Interviewer: What surface of the target does the binder cover?

Designer: A mostly helical patch and neighbouring loops on a ParB N-terminal domain-containing protein from Pseudomonadota, with exposed methionines among polar and charged residues. All structures and effects on binding here are computed predictions, not measurements.

Interviewer: The target sequence is: MAKNSLDAYGAAGKTNLLFFDPEKLVLVTDKTSPLYDDRVHLPVDEMMAHNIDYQGIVMPIEISKNPETGDVEVVVGRQRVKACRLANIWRKERGAAPRQVPAIVFKGKREYALDAIVSDVKRI

The starting binder, a nanobody, is: EVQLVESGGGLVQTGDSLRLSCAASGSISDIDLVAWFRQAPGKQRELVARVLSRGSTTYADFAKVRFTISRDTAKQTVYLQMSSLRPEDTAVYYCAVYKDFKSYWGQGTQVTVSS

Numbering runs sequentially along each chain, without an antibody scheme. What about changing the binder with L33Q and S103R?

Designer: L33 in CDR1 rests against target M47 and H50, while S103 in CDR3 hydrogen-bonds to target D45 and touches M47. The pair is predicted to be strongly deleterious, with no reliable placement of the binder. Lost hydrophobic contact or a crowded arginine could be responsible.

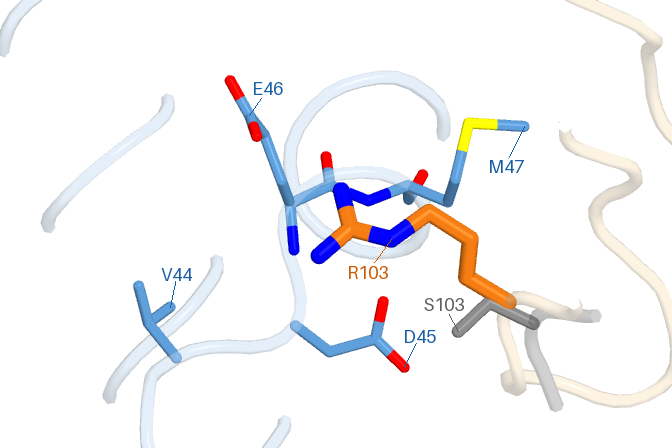
S103R is overlaid on the earlier pose near target V44, D45, E46 and M47, with the old side chain gray, the new orange and the target blue. Each close-up shows one of several predicted models, with close polar atoms joined by dashes; the discussion ignores those that don't recur across predictions.

Interviewer: And A35V with R54L?

Designer: A35 in CDR1 contacts target M47, and R54 in CDR2 grazes target Y54. The predicted loss is large, and the docking becomes uncertain. Branched valine may crowd M47, though neither change is isolated.

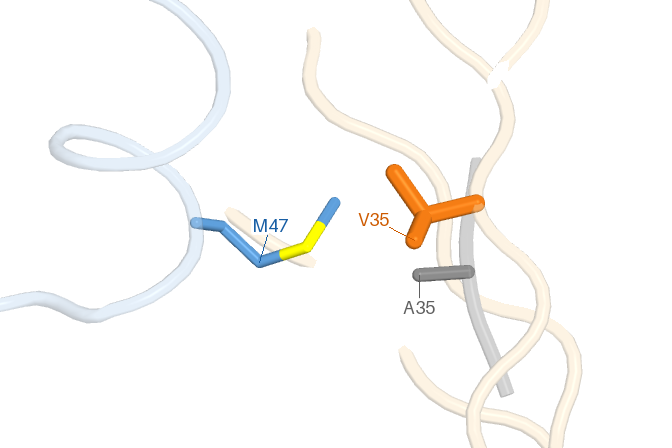
A35V is shown beside target M47.

Interviewer: What does S103D do alone?

Designer: It replaces the serine that bonds to target D45 and touches M47. The modelled interface deteriorates sharply, leaving no dependable pose. Aspartate probably puts negative charge beside D45, where a hydroxyl could donate a hydrogen bond.

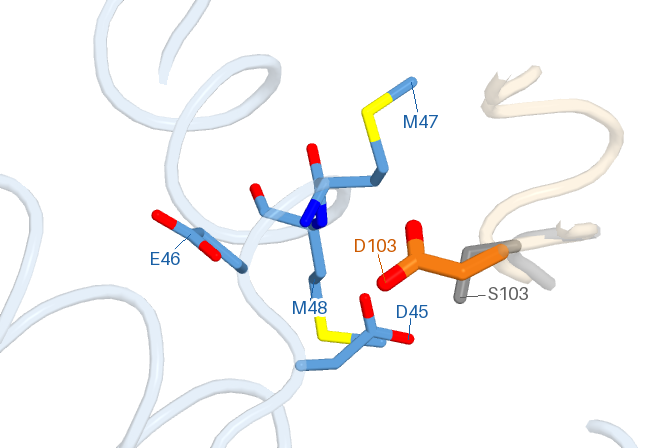
S103D is overlaid on the earlier pose near target D45, E46, M47 and M48.

Interviewer: How about L52D and F101I?

Designer: L52 in CDR2 lies against target Y54, and F101 in CDR3 against target M59. This variant is a large predicted gain and becomes the working design. D52 still meets Y54, while I101 reaches target V121 as well as M59. Binder D32 and S53 gain hydrogen bonds to target Q55 and Y54 respectively, and framework F37 reaches target H50. The binder may seat better overall, but the credit cannot be divided.

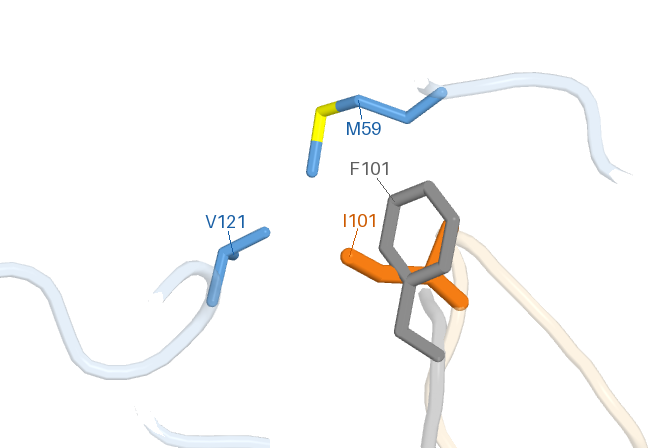
F101I is shown with target M59 and V121.

Interviewer: What if that aspartate becomes glycine, D52G?

Designer: That removes a side chain touching target Y54. The change is predicted to be beneficial and is carried forward. Glycine hardly reaches Y54, but binder L33 now contacts that ring, S53 gains a backbone hydrogen bond with it, and R50 lies against target D53. Vacating the space seems to let the neighbours close in.

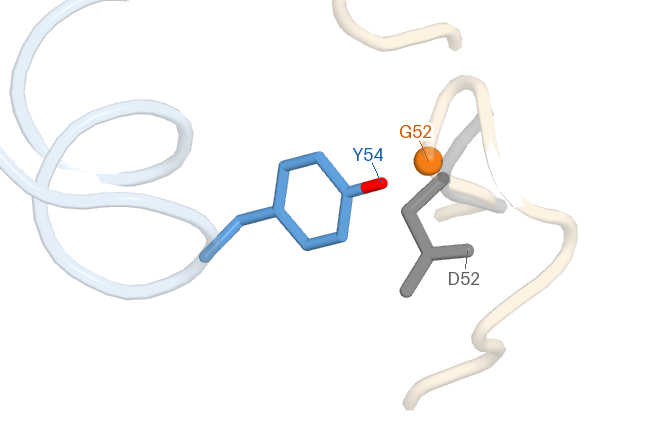
D52G is shown beside target Y54.

Interviewer: What comes of D32Y with V97L?

Designer: D32 in CDR1 hydrogen-bonds to target Q55, and V97 in CDR3 only brushes target M47. The variant is inferior by the score and is set aside. Y32 touches Q55 without the hydrogen bond, L97 stays marginal, and framework R45 loses its salt bridge to target E46. Those polar losses may explain it.

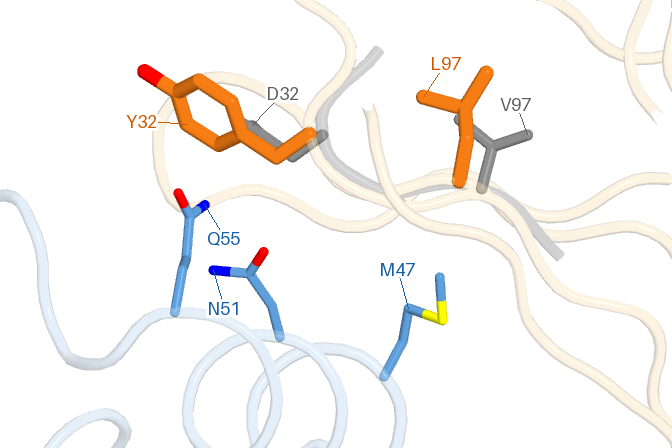
D32Y and V97L are shown with target M47, N51 and Q55.

Interviewer: And A96G plus Y98F?

Designer: Both are in CDR3, where A96 touches target M47 and Y98 lies across M47, M48 and N51. Together they are predicted to be neutral, so the working design stays. G96 nearly loses M47, while F98 keeps the tyrosine's partners. The ring apparently matters more than its hydroxyl.

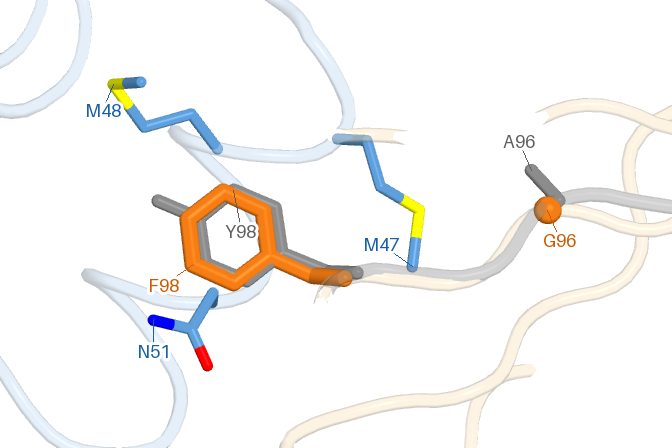
Y98F and A96G are shown with target M47, M48 and N51.

Interviewer: What happens with R50I?

Designer: R50 in CDR2 hydrogen-bonds to the side chain and backbone of target H50 and forms a salt bridge with target D53. Replacing it is predicted to be very harmful, and no convincing complex emerges. Isoleucine offers neither charge nor side-chain hydrogen bonds, so an anchor is probably gone.

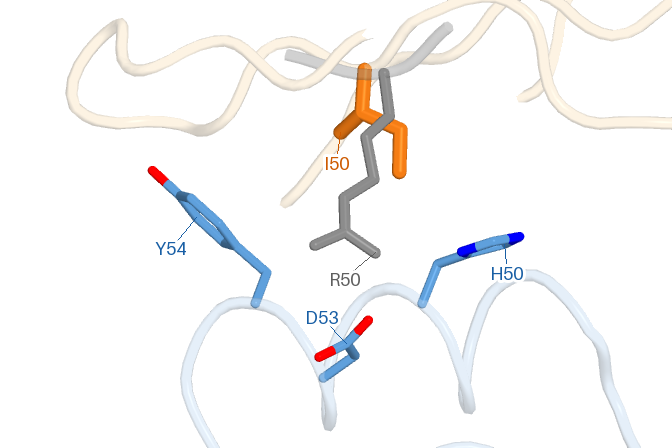
R50I is shown with target H50, D53 and Y54.

Interviewer: And R50G combined with S103D?

Designer: These replace the arginine holding target H50 and D53 and the serine bonded to target D45. The result is far inferior by the score. The binder adopts another pose, with G50 skimming target F106, and D103 touching target M59 and pairing with target R80. That new salt bridge apparently cannot make up for the original contacts.

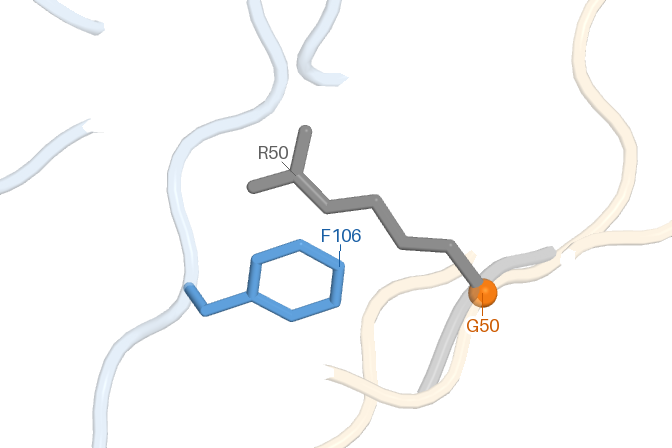
R50G is shown near target F106, with the old binder overlaid on the new pose.

Interviewer: How do Y98E and S103F fare?

Designer: Y98 covers target M47, M48 and N51, and S103 sits against D45 and M47. A heavy predicted loss follows, with the binder's position unresolved. Glutamate would bring charge against the methionines, and phenylalanine would put bulk in place of a hydrogen bond. Either might suffice.

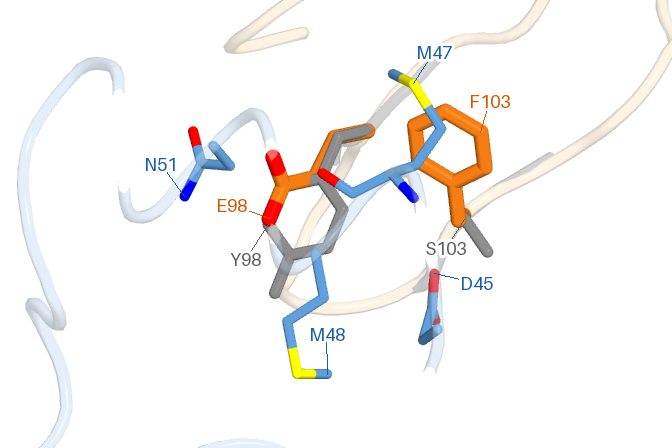
S103F and Y98E are overlaid on the earlier pose near target D45, M47, M48 and N51.

Interviewer: What about D32E and S53Y?

Designer: D32 hydrogen-bonds to target Q55, and S53 in CDR2 makes side-chain and backbone hydrogen bonds with target Y54. The modelled interface improves, making this the working design. E32 keeps the Q55 bond, and Y53 keeps the backbone bond while resting against Y54, although binder W105 loses touch with target M47. Aromatic contact may outweigh the lost serine bond, but the longer acid could also contribute.

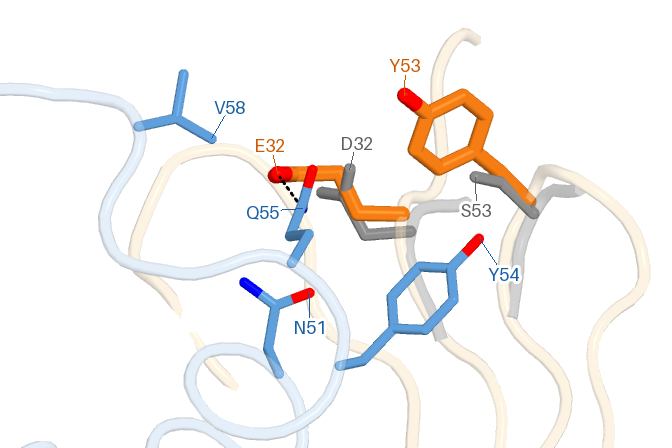
D32E and S53Y are shown with target N51, Y54, Q55 and V58.

Interviewer: What does G52K do?

Designer: It adds a long, charged side chain where glycine scarcely meets target Y54. This is predicted to be strongly deleterious. K52 contacts Y54 and bonds to target Q55, and binder W105 regains M47. However, E32 loses its Q55 bond, F37 leaves target E46, and R50 loses its bond to the H50 backbone. Lysine seems to gain its contacts by displacing its neighbours.

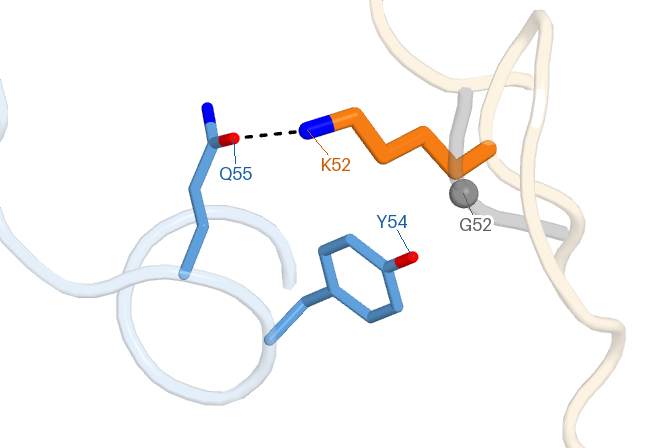
G52K is shown with target Y54 and Q55.

Interviewer: And G52L with Y98F?

Designer: G52 sits just off target Y54, and Y98 spans M47, M48 and N51. The modelled interface deteriorates badly, and no trustworthy pose remains. Since F98 is tolerated alongside G96, leucine is the likelier cause. The starting design does dock with L52, so its cost may depend on neighbours such as Y53.

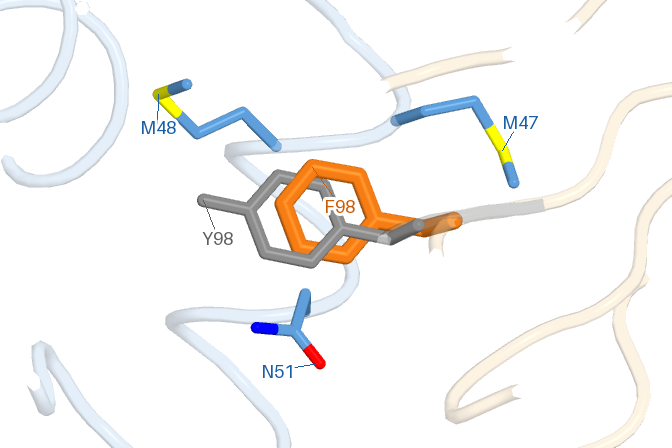
Y98F is shown with target M47, M48 and N51.

Interviewer: How about R50N and Y98K?

Designer: R50 engages target H50 and D53, and Y98 covers the methionine pair and N51. The variant is predicted to be very harmful, with no settled binding mode. Asparagine cannot form the salt bridge and lysine lacks the ring's flat surface, so both may contribute.

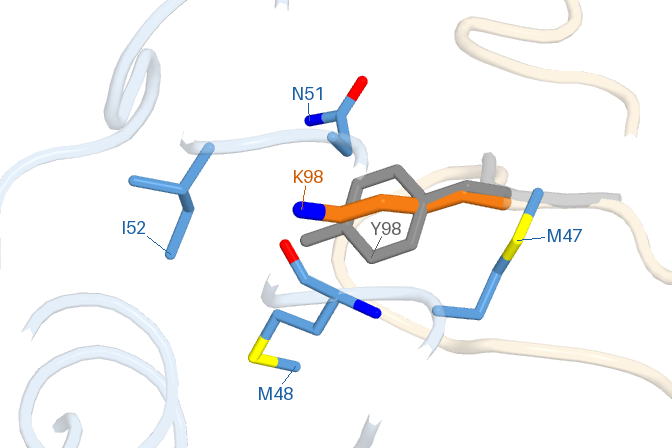
Y98K is overlaid on the earlier pose near target M47, M48, N51 and I52.

Interviewer: What of L33I with S103Q?

Designer: L33 now nestles among target M47, H50, N51 and Y54, while S103 still bonds to D45 and touches M47. The predicted loss is severe, and the placement is unreliable. Isoleucine branches closer to the backbone and glutamine is longer than serine, so either may fit poorly despite similar chemistry.

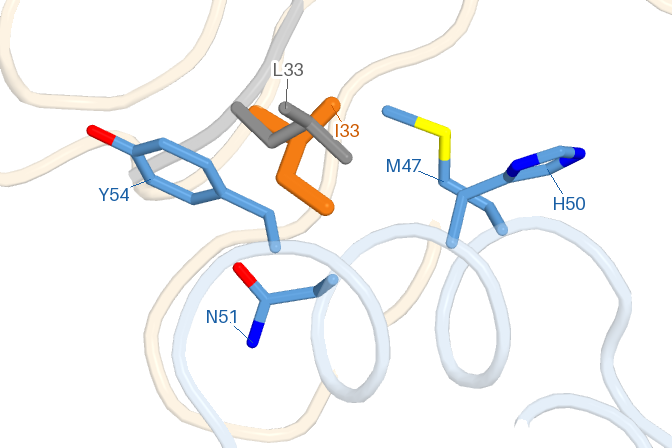
L33I is overlaid on the earlier pose near target M47, H50, N51 and Y54.

Interviewer: And R54G with K102G?

Designer: Binder R54 has a backbone hydrogen bond with target Y54, and K102 in CDR3 leans on target I124. The variant is inferior by the score. G54 retains the backbone bond, but G102 has no lasting target contact, and Y53 no longer rests against Y54. Lost side-chain contact and looser loops are plausible causes.

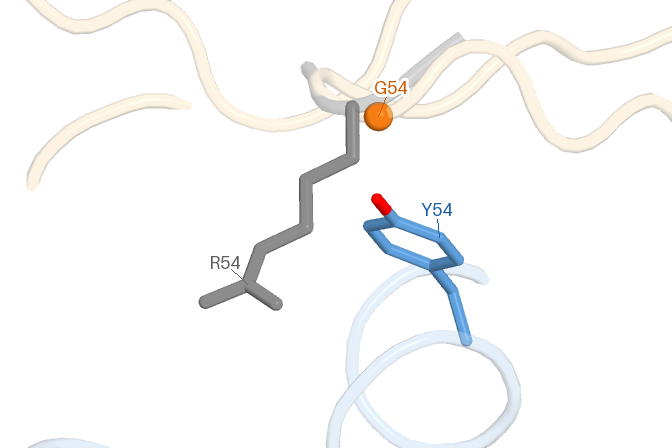
R54G is shown beside target Y54.

Interviewer: Which design comes out best overall?

Designer: The one carrying D32E, L52G, S53Y and F101I. It is far superior to the start by the score, and its interface is predicted with confidence.

Its sequence is: EVQLVESGGGLVQTGDSLRLSCAASGSISDIELVAWFRQAPGKQRELVARVGYRGSTTYADFAKVRFTISRDTAKQTVYLQMSSLRPEDTAVYYCAVYKDIKSYWGQGTQVTVSS

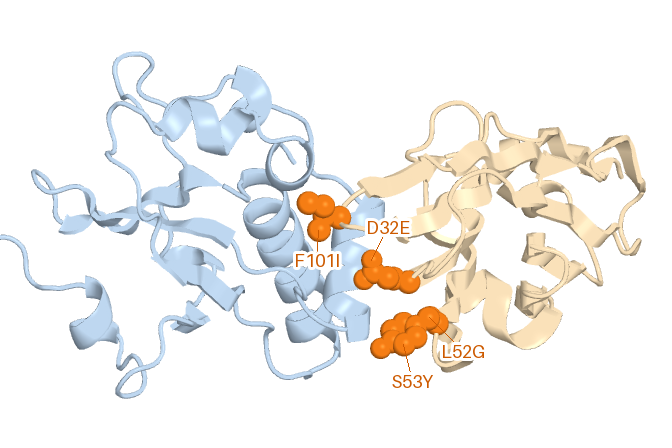
The final complex shows the target in pale blue, the binder in pale orange and side chains differing from the start as orange spheres.

Interviewer: So what does this target want from a binder?

Designer: The predictions favor hydrophobic cover around target M47, supplied by binder L33, A35, F37 and an aromatic ring at 98, which can be tyrosine or apparently phenylalanine. Around that, they favor matched polar partners: R50 for target H50 and D53, S103 for D45, R45 for E46, and an acid at 32 for Q55.

Beside target Y54, they favor glycine at 52, leaving room for L33 and the ring of Y53. At the edge, I101 meets target M59, R80 and I124, with K102 also against I124, though these positions are only changed alongside others.

The predictions argue most clearly against replacing R50, putting an acid at 103 or placing a long side chain at 52. Paired changes also caution against bulk at 35 or 103, charge at 98 and reshaping L33. A new contact is worth little if it displaces the ones holding the pose.